Designing a nanobody against a TfoX domain protein

The target is a TfoX N-terminal domain-containing protein from the Terrabacteria group, possibly just one domain of it: MDKMKFNQSHKDVLDRLLLQDARVRPGAMFGYPAYYVGRKLAMCLYEGGIGLKVPEAVAMQLLYADPNAVPFQPLGKRRMREWVQINLQNSDEYGRYVSVFEQPSSTWTACRGADAR

The starting design is a nanobody of 122 residues: QVQLQESGGGLVQAGGSLRLSCAASGNISSSDPMGWYRQAPGKERELVAGIDDEGRIYYADSVKGRFTISRDNAKNTVYLQMNSLKPEDTAVYYCAVKKIDYYSGRRAKFYWGQGTQVTVSS

Predicted starting complex, target first:
Amino acid sequence: MDKMKFNQSHKDVLDRLLLQDARVRPGAMFGYPAYYVGRKLAMCLYEGGIGLKVPEAVAMQLLYADPNAVPFQPLGKRRMREWVQINLQNSDEYGRYVSVFEQPSSTWTACRGADAR
Amino acid sequence: QVQLQESGGGLVQAGGSLRLSCAASGNISSSDPMGWYRQAPGKERELVAGIDDEGRIYYADSVKGRFTISRDNAKNTVYLQMNSLKPEDTAVYYCAVKKIDYYSGRRAKFYWGQGTQVTVSS
Repeated sequence: MDKMKFNQSHKDVLDRLLLQDARVRPGAMFGYPAYYVGRKLAMCLYEGGIGLKVPEAVAMQLLYADPNAVPFQPLGKRRMREWVQINLQNSDEYGRYVSVFEQPSSTWTACRGADAR
Repeated sequence: QVQLQESGGGLVQAGGSLRLSCAASGNISSSDPMGWYRQAPGKERELVAGIDDEGRIYYADSVKGRFTISRDNAKNTVYLQMNSLKPEDTAVYYCAVKKIDYYSGRRAKFYWGQGTQVTVSS
């Protein structure tokens, strides 16, 4: 096992939430646990949270509207335009982001303020 | 620790213009993203425009082409130029800064101003 920095208890919750959907398959992204919809990478575990792949407009909306959202920079300071990192203290909160998987990255719609409601 | 002071709101006729200002003070950096939000009566607060440290800008579809966000990093001040105002733009406008701590678990917190009323009469 590589010395990857991700939260195993978060992975356990996400496996339970996401893998009940037949479209979602588990995998890896550079040694980080990840989830795919078809051939498209949709999410990875990263540090104390997750990286989400979303259209750039959705990423920017999350970055300006969601207090849990920060830039996803796994390769240092380079920003990835179609990615956002979501940092959560409590893994029970991941349910708020499950709807993001119902719309693969090429068809994502804005999910503004879902966690605020 | 962060204080935000909005100004520039008021009553204006449809088709008119207003310029909002938001001065941020306290523990604030030019790398902290800032934005404008609005809340009309009976509606949820919505993001209007945002600007980051690289000058990347977001606009809600409802304001594109009419509103312009800009930032003066030397003054830690963000502006919203609002042109061609419509009655539907009537709302309380809020400024916010998002403080991202890249070193302590990379959590963020929003600090909000108290808001400034914009009323557009027909």

Every structure and binding effect described here is computed rather than measured. Residues are numbered sequentially along each chain, not by an antibody scheme.

The starting nanobody gathers around the target's Tyr64, at the end of a helix, meeting it with Pro33, Tyr37, Leu47, Asp52 and Phe110. Its CDR2 loop lies against that helix and reaches the target's Arg79 and Arg81. CDR3 follows the target loop from Asp66 to Val70 and extends to Asn87 and Gln89. Each design makes one substitution in the baseline, the best design so far.

1. Arg107 to Tyr, in CDR3, is predicted to be harmless but no help, so the baseline stays. The arginine hydrogen-bonds to the target's Asn68 and rests against Asn87 and Gln89. Tyrosine keeps only the Gln89 contact, suggesting that the others contribute little.

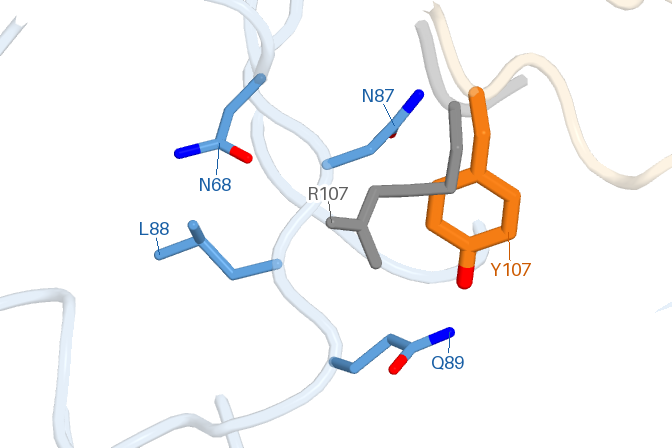
Arg107 to Tyr, with the old side chain gray, the new one orange, and target residues Asn68, Asn87, Leu88 and Gln89 blue. In every panel, a dashed line is a polar contact in that particular model; a bond that most other predictions lack is treated as absent in the text.

2. Gly50 to Ser, in CDR2, is strongly disfavored by the calculation and is dropped. Glycine just grazes the target's Tyr64, and with serine the nanobody cannot be placed reliably. There may be no room for a side chain here, though no dependable structure confirms that.

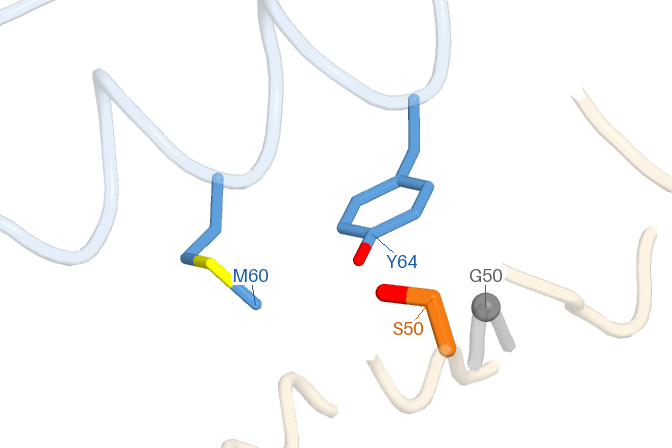
Gly50 to Ser, beside the target's Met60 and Tyr64.

3. Arg56 to Gln, in CDR2, comes out level in the prediction and is not kept. A salt bridge to the target's Glu56 becomes a hydrogen bond, while packing against Met60 and Arg81 persists. Removing a positive charge near Arg81 may offset the lost bridge and the CDR3 hydrogen bonds to target Gln85 and Asn87 that also disappear.

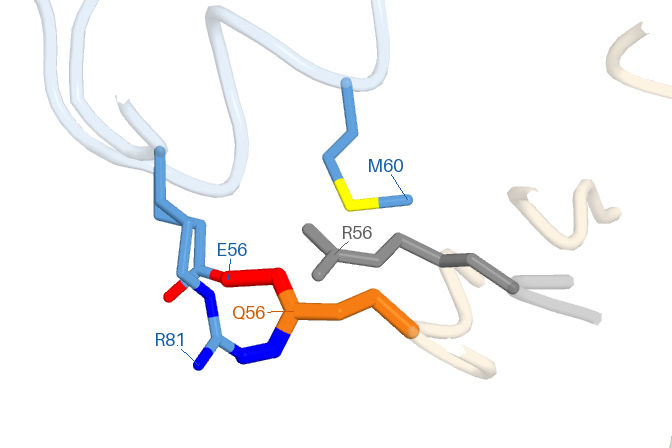
Arg56 to Gln, with the target's Glu56, Met60 and Arg81.

4. Gly55 to Arg, in CDR2, is predicted to boost binding and joins the baseline. Neither residue holds a steady contact with the target, and neighboring Arg56 loses its packing against target Met60, so the contacts do not explain the gain. Replacing a flexible glycine may change the loop's preferred shape.

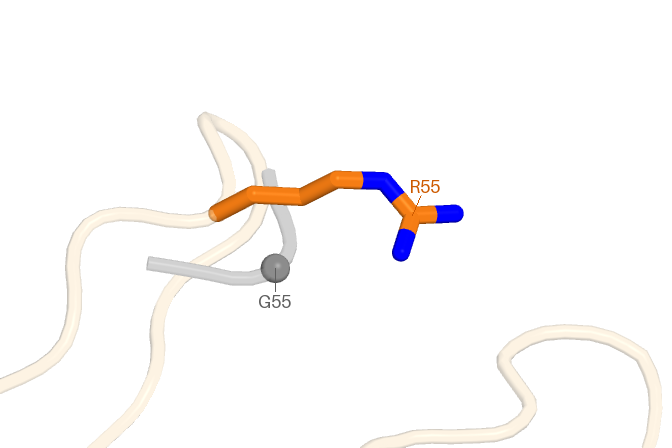
Gly55 to Arg, with no target residue near enough to draw.

5. Tyr102 to Lys, in CDR3, makes little predicted difference, and the baseline stands. The ring lies against the target's Pro71, whereas lysine only brushes Gln73. That ring packing appears dispensable.

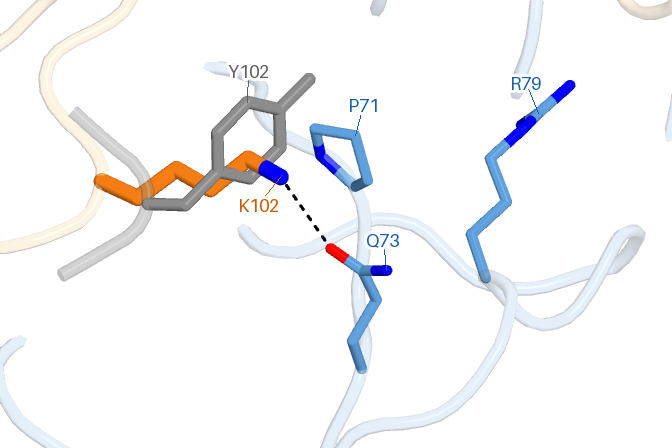
Tyr102 to Lys, near the target's Pro71, Gln73 and Arg79.

6. Arg56 to Met comes out ahead in the prediction and is carried forward. In the current baseline, this arginine sits close to the target's Arg79 and Arg81, both also positive. Methionine keeps the backbone hydrogen bond to target Tyr64 and settles against Glu56, Met60 and Arg81, although the binder's Asp53 loses its salt bridge to Arg79. Glutamine also removed the charge, without gain on an earlier baseline, so nonpolar packing probably matters alongside relief from repulsion.

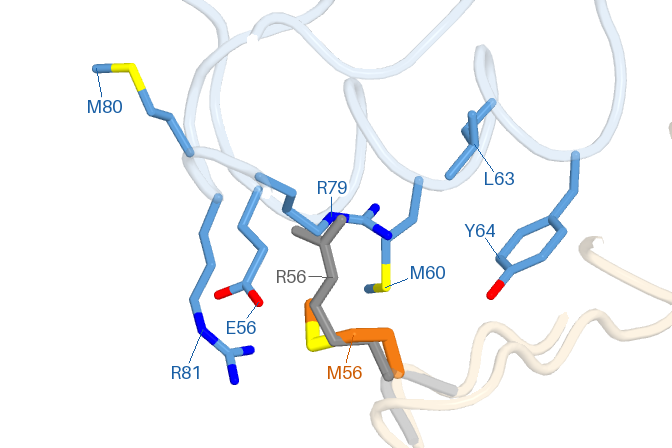
Arg56 to Met, among target residues including Glu56, Met60, Tyr64, Arg79 and Arg81.

7. Asp52 to Leu, in CDR2, is favored by the calculation and enters the baseline. Leucine trades a salt bridge with the target's Arg79 for packing against it, and retains the backbone hydrogen bond to Tyr64. The nanobody shifts: its Ser31 hydrogen-bonds to Arg79, its Ile51 backbone bonds to Tyr64, and its Asp53 regains the Arg79 salt bridge. Arginine has a hydrocarbon stem and a charged tip, so a leucine and an aspartate may suit it well as a pair.

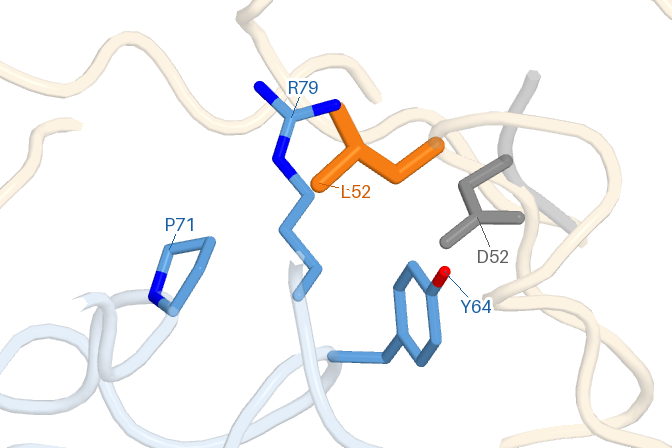
Asp52 to Leu, with the target's Tyr64, Pro71 and Arg79.

8. Tyr58 to Phe, in CDR2, is expected neither to help nor to hurt, so tyrosine stays. Both rings lie on the target's Met60, Gln61 and Tyr64. Phenylalanine gives up a hydrogen bond to Gln61 and adds contact with Ala57, suggesting that the hydroxyl is optional.

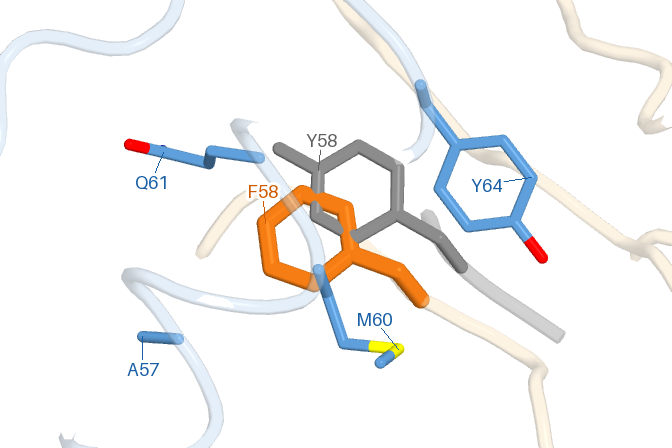
Tyr58 to Phe, with the target's Ala57, Met60, Gln61 and Tyr64.

9. Arg106 to Lys, in CDR3, is predicted to be neutral and is not adopted. By now the arginine only skims the target's Gln89. Lysine forms a salt bridge with Glu47, touches Val70 and bonds to Asn87 through its backbone. Other CDR3 residues lose packing against target Pro67 and Pro71, which may cancel those gains.

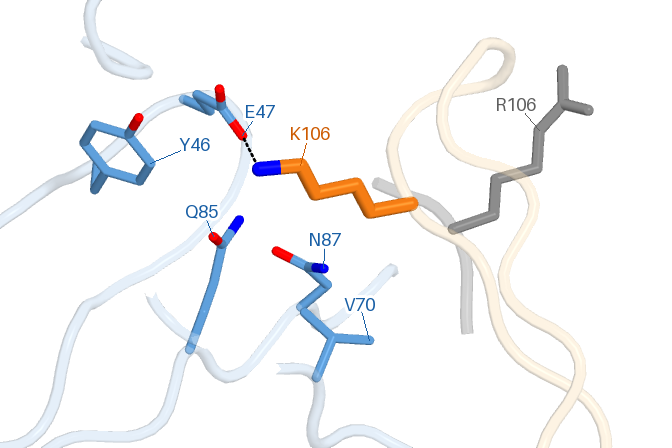
Arg106 to Lys, with the old binder overlaid on the new pose, near target residues including Glu47, Val70 and Asn87.

10. Asp53 to Trp, in CDR2, is predicted to diminish binding, and aspartate remains. Tryptophan spreads over the target's Pro71, Gln73 and Arg79 but cannot form the salt bridge with Arg79. The binder's Ser31 and Leu52 also lose hold of that arginine. The added surface apparently fails to repay the disrupted arrangement.

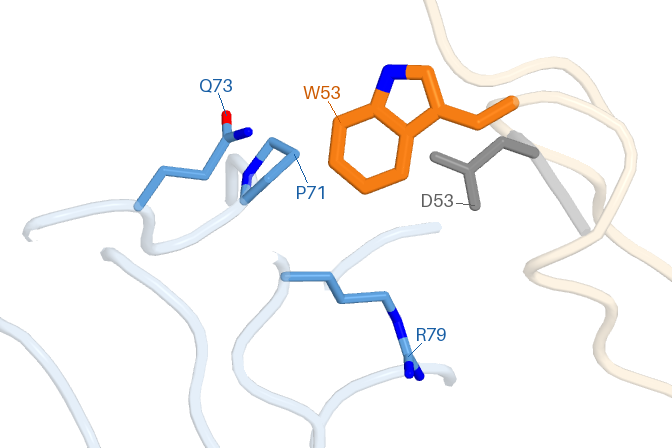
Asp53 to Trp, beside the target's Pro71, Gln73 and Arg79.

11. Lys98 to Tyr, in CDR3, comes out far behind in the prediction and is discarded. Lysine hydrogen-bonds to the backbone of the target's Leu63, Asp66 and Ala69 and leans on Pro67. Carbonyl oxygens exposed at the end of a helix are natural partners for its positive tip. Tyrosine merely rests against Leu63, the nanobody shifts, and its Ser31, Leu52 and Asp53 lose their contacts with target Arg79. The lysine therefore looks like an anchor for the whole pose.

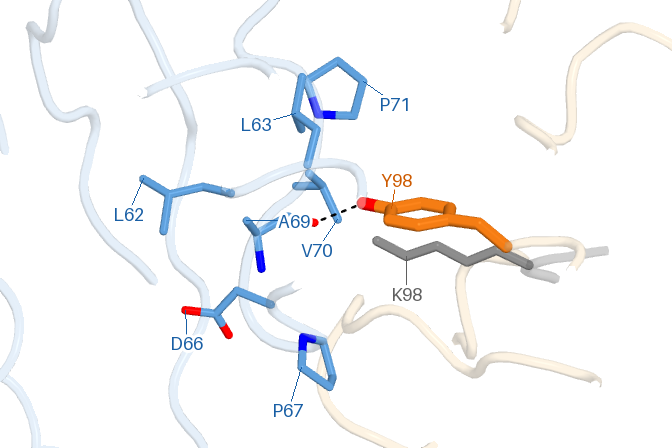
Lys98 to Tyr, among target residues including Leu63, Asp66, Pro67 and Ala69.

12. Arg55 to Glu is predicted to be harmless, without displacing the baseline. The arginine now lies against the target's like-charged Arg78, while glutamate lies against Arg79. Both bond to Arg81 through their backbone. Since opposite charges fare alike, the earlier gain over glycine probably owes more to loop shape than to charge.

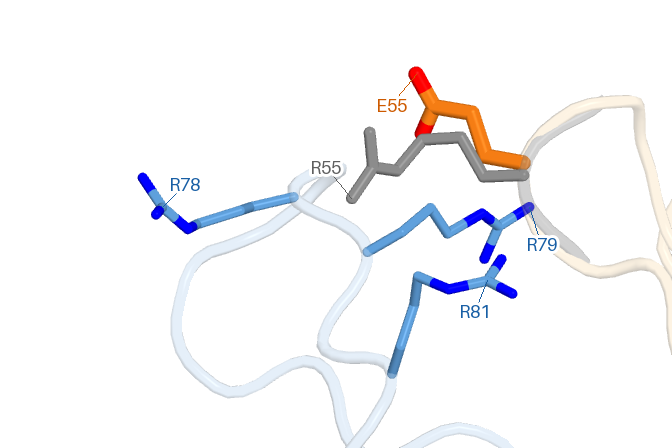
Arg55 to Glu, with the target's Arg78, Arg79 and Arg81.

13. Met34 to Phe, in CDR1, leaves predicted binding about the same and is set aside. Either residue makes only glancing contact with the target's Tyr64, so there seems little to gain at the interface.

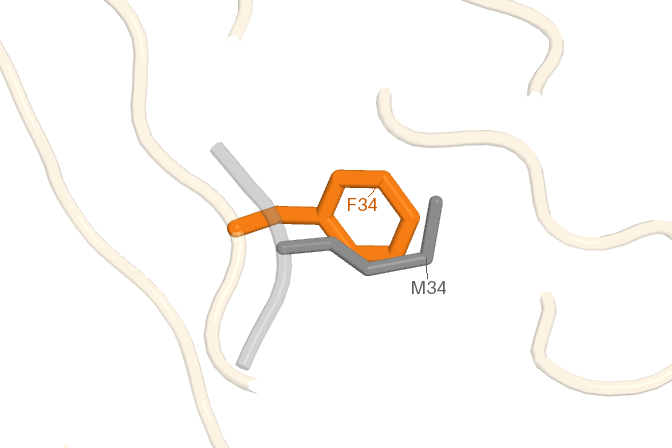
Met34 to Phe, with no target residue within drawing range.

14. Met56 to Tyr is expected to hurt, so methionine stays. Tyrosine keeps the target's Met60, Tyr64 and Arg79 as partners but exchanges Met80 and Arg81 for Leu63 and Pro71. Meanwhile, the binder's Ser31, Leu52 and Asp53 lose their Arg79 contacts. A bulky, rigid ring may disturb a site that flexible methionine can fit.

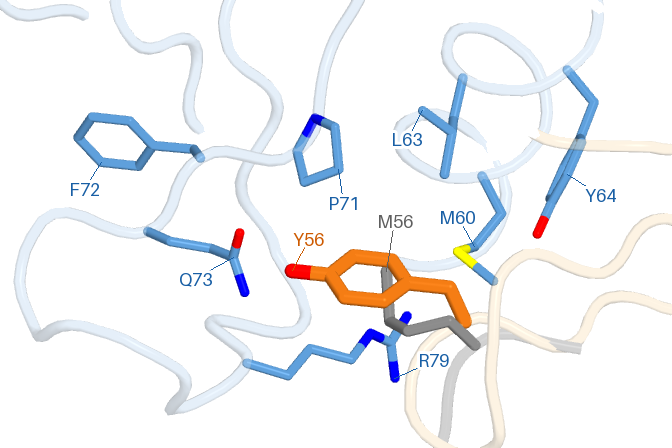
Met56 to Tyr, among target residues including Met60, Leu63, Tyr64, Pro71 and Arg79.

15. Ile57 to Val, in CDR2, is neither favored nor disfavored by the calculation, and the baseline holds. Both residues hydrogen-bond to the target's Arg81 through their backbone, which plausibly explains why a shorter side chain matters little.

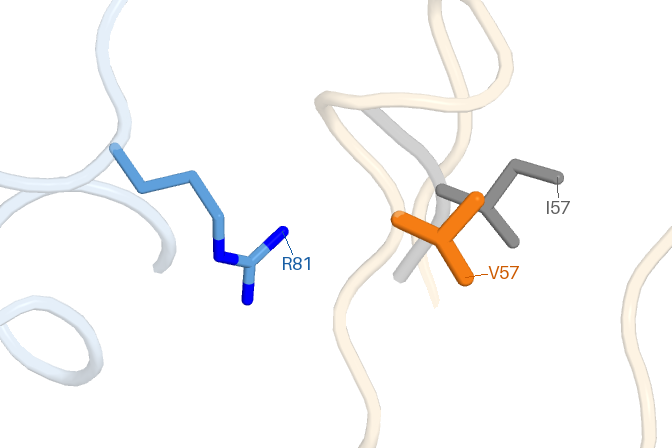
Ile57 to Val, beside the target's Arg81.

16. Ser31 to Gly, in CDR1, comes out about even in the prediction and is not retained. Serine's hydrogen bond to the target's Arg79 gives way to a faint touch. Losing that bond alone is therefore unlikely to explain the setbacks in designs 10, 11 and 14.

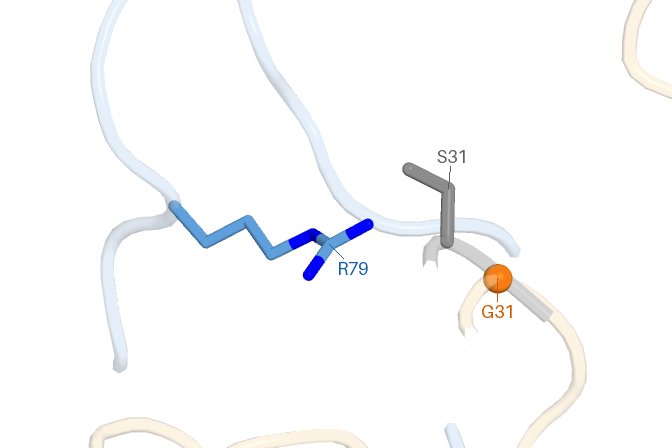
Ser31 to Gly, beside the target's Arg79.

The best design combines Gly55 to Arg, Arg56 to Met and Asp52 to Leu, all in CDR2. It comes out far ahead of the start in the prediction, with a confidently modelled interface: QVQLQESGGGLVQAGGSLRLSCAASGNISSSDPMGWYRQAPGKERELVAGILDERMIYYADSVKGRFTISRDNAKNTVYLQMNSLKPEDTAVYYCAVKKIDYYSGRRAKFYWGQGTQVTVSS

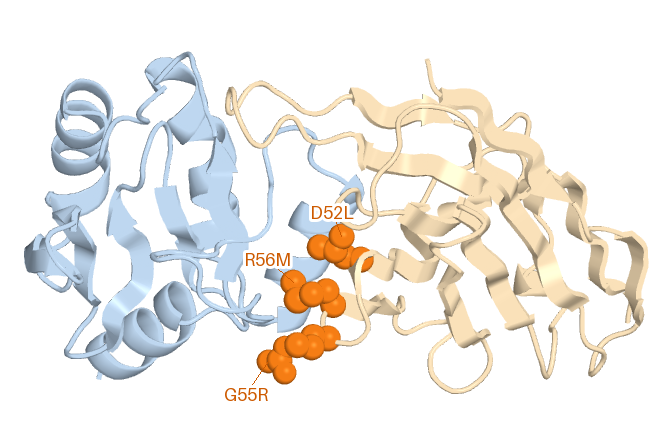
The final complex, with the target pale blue, the binder pale orange, and side chains that differ from the start as orange spheres.

Against this target, the predictions favor a binder that grips both the helix end around Tyr64 and the arginine-rich loop around Arg79. At the helix end, they favor the binder's Lys98 bonding to the target backbone and a tiny Gly50 beside Tyr64. Either tyrosine or phenylalanine serves at binder position 58. The binder's Pro33, Tyr37, Leu47 and Phe110 also line this patch, but alternatives are untested.

At the arginine-rich loop, the predictions favor nonpolar Leu52, acidic Asp53, flexible and nonpolar Met56, and a side chain of either charge in place of glycine at 55. They disfavor serine at 50 and the large aromatic residues tried at 53, 56 and 98. Binder positions 31, 34, 57, 102, 106 and 107 tolerate the substitutions tried, with no predicted gain.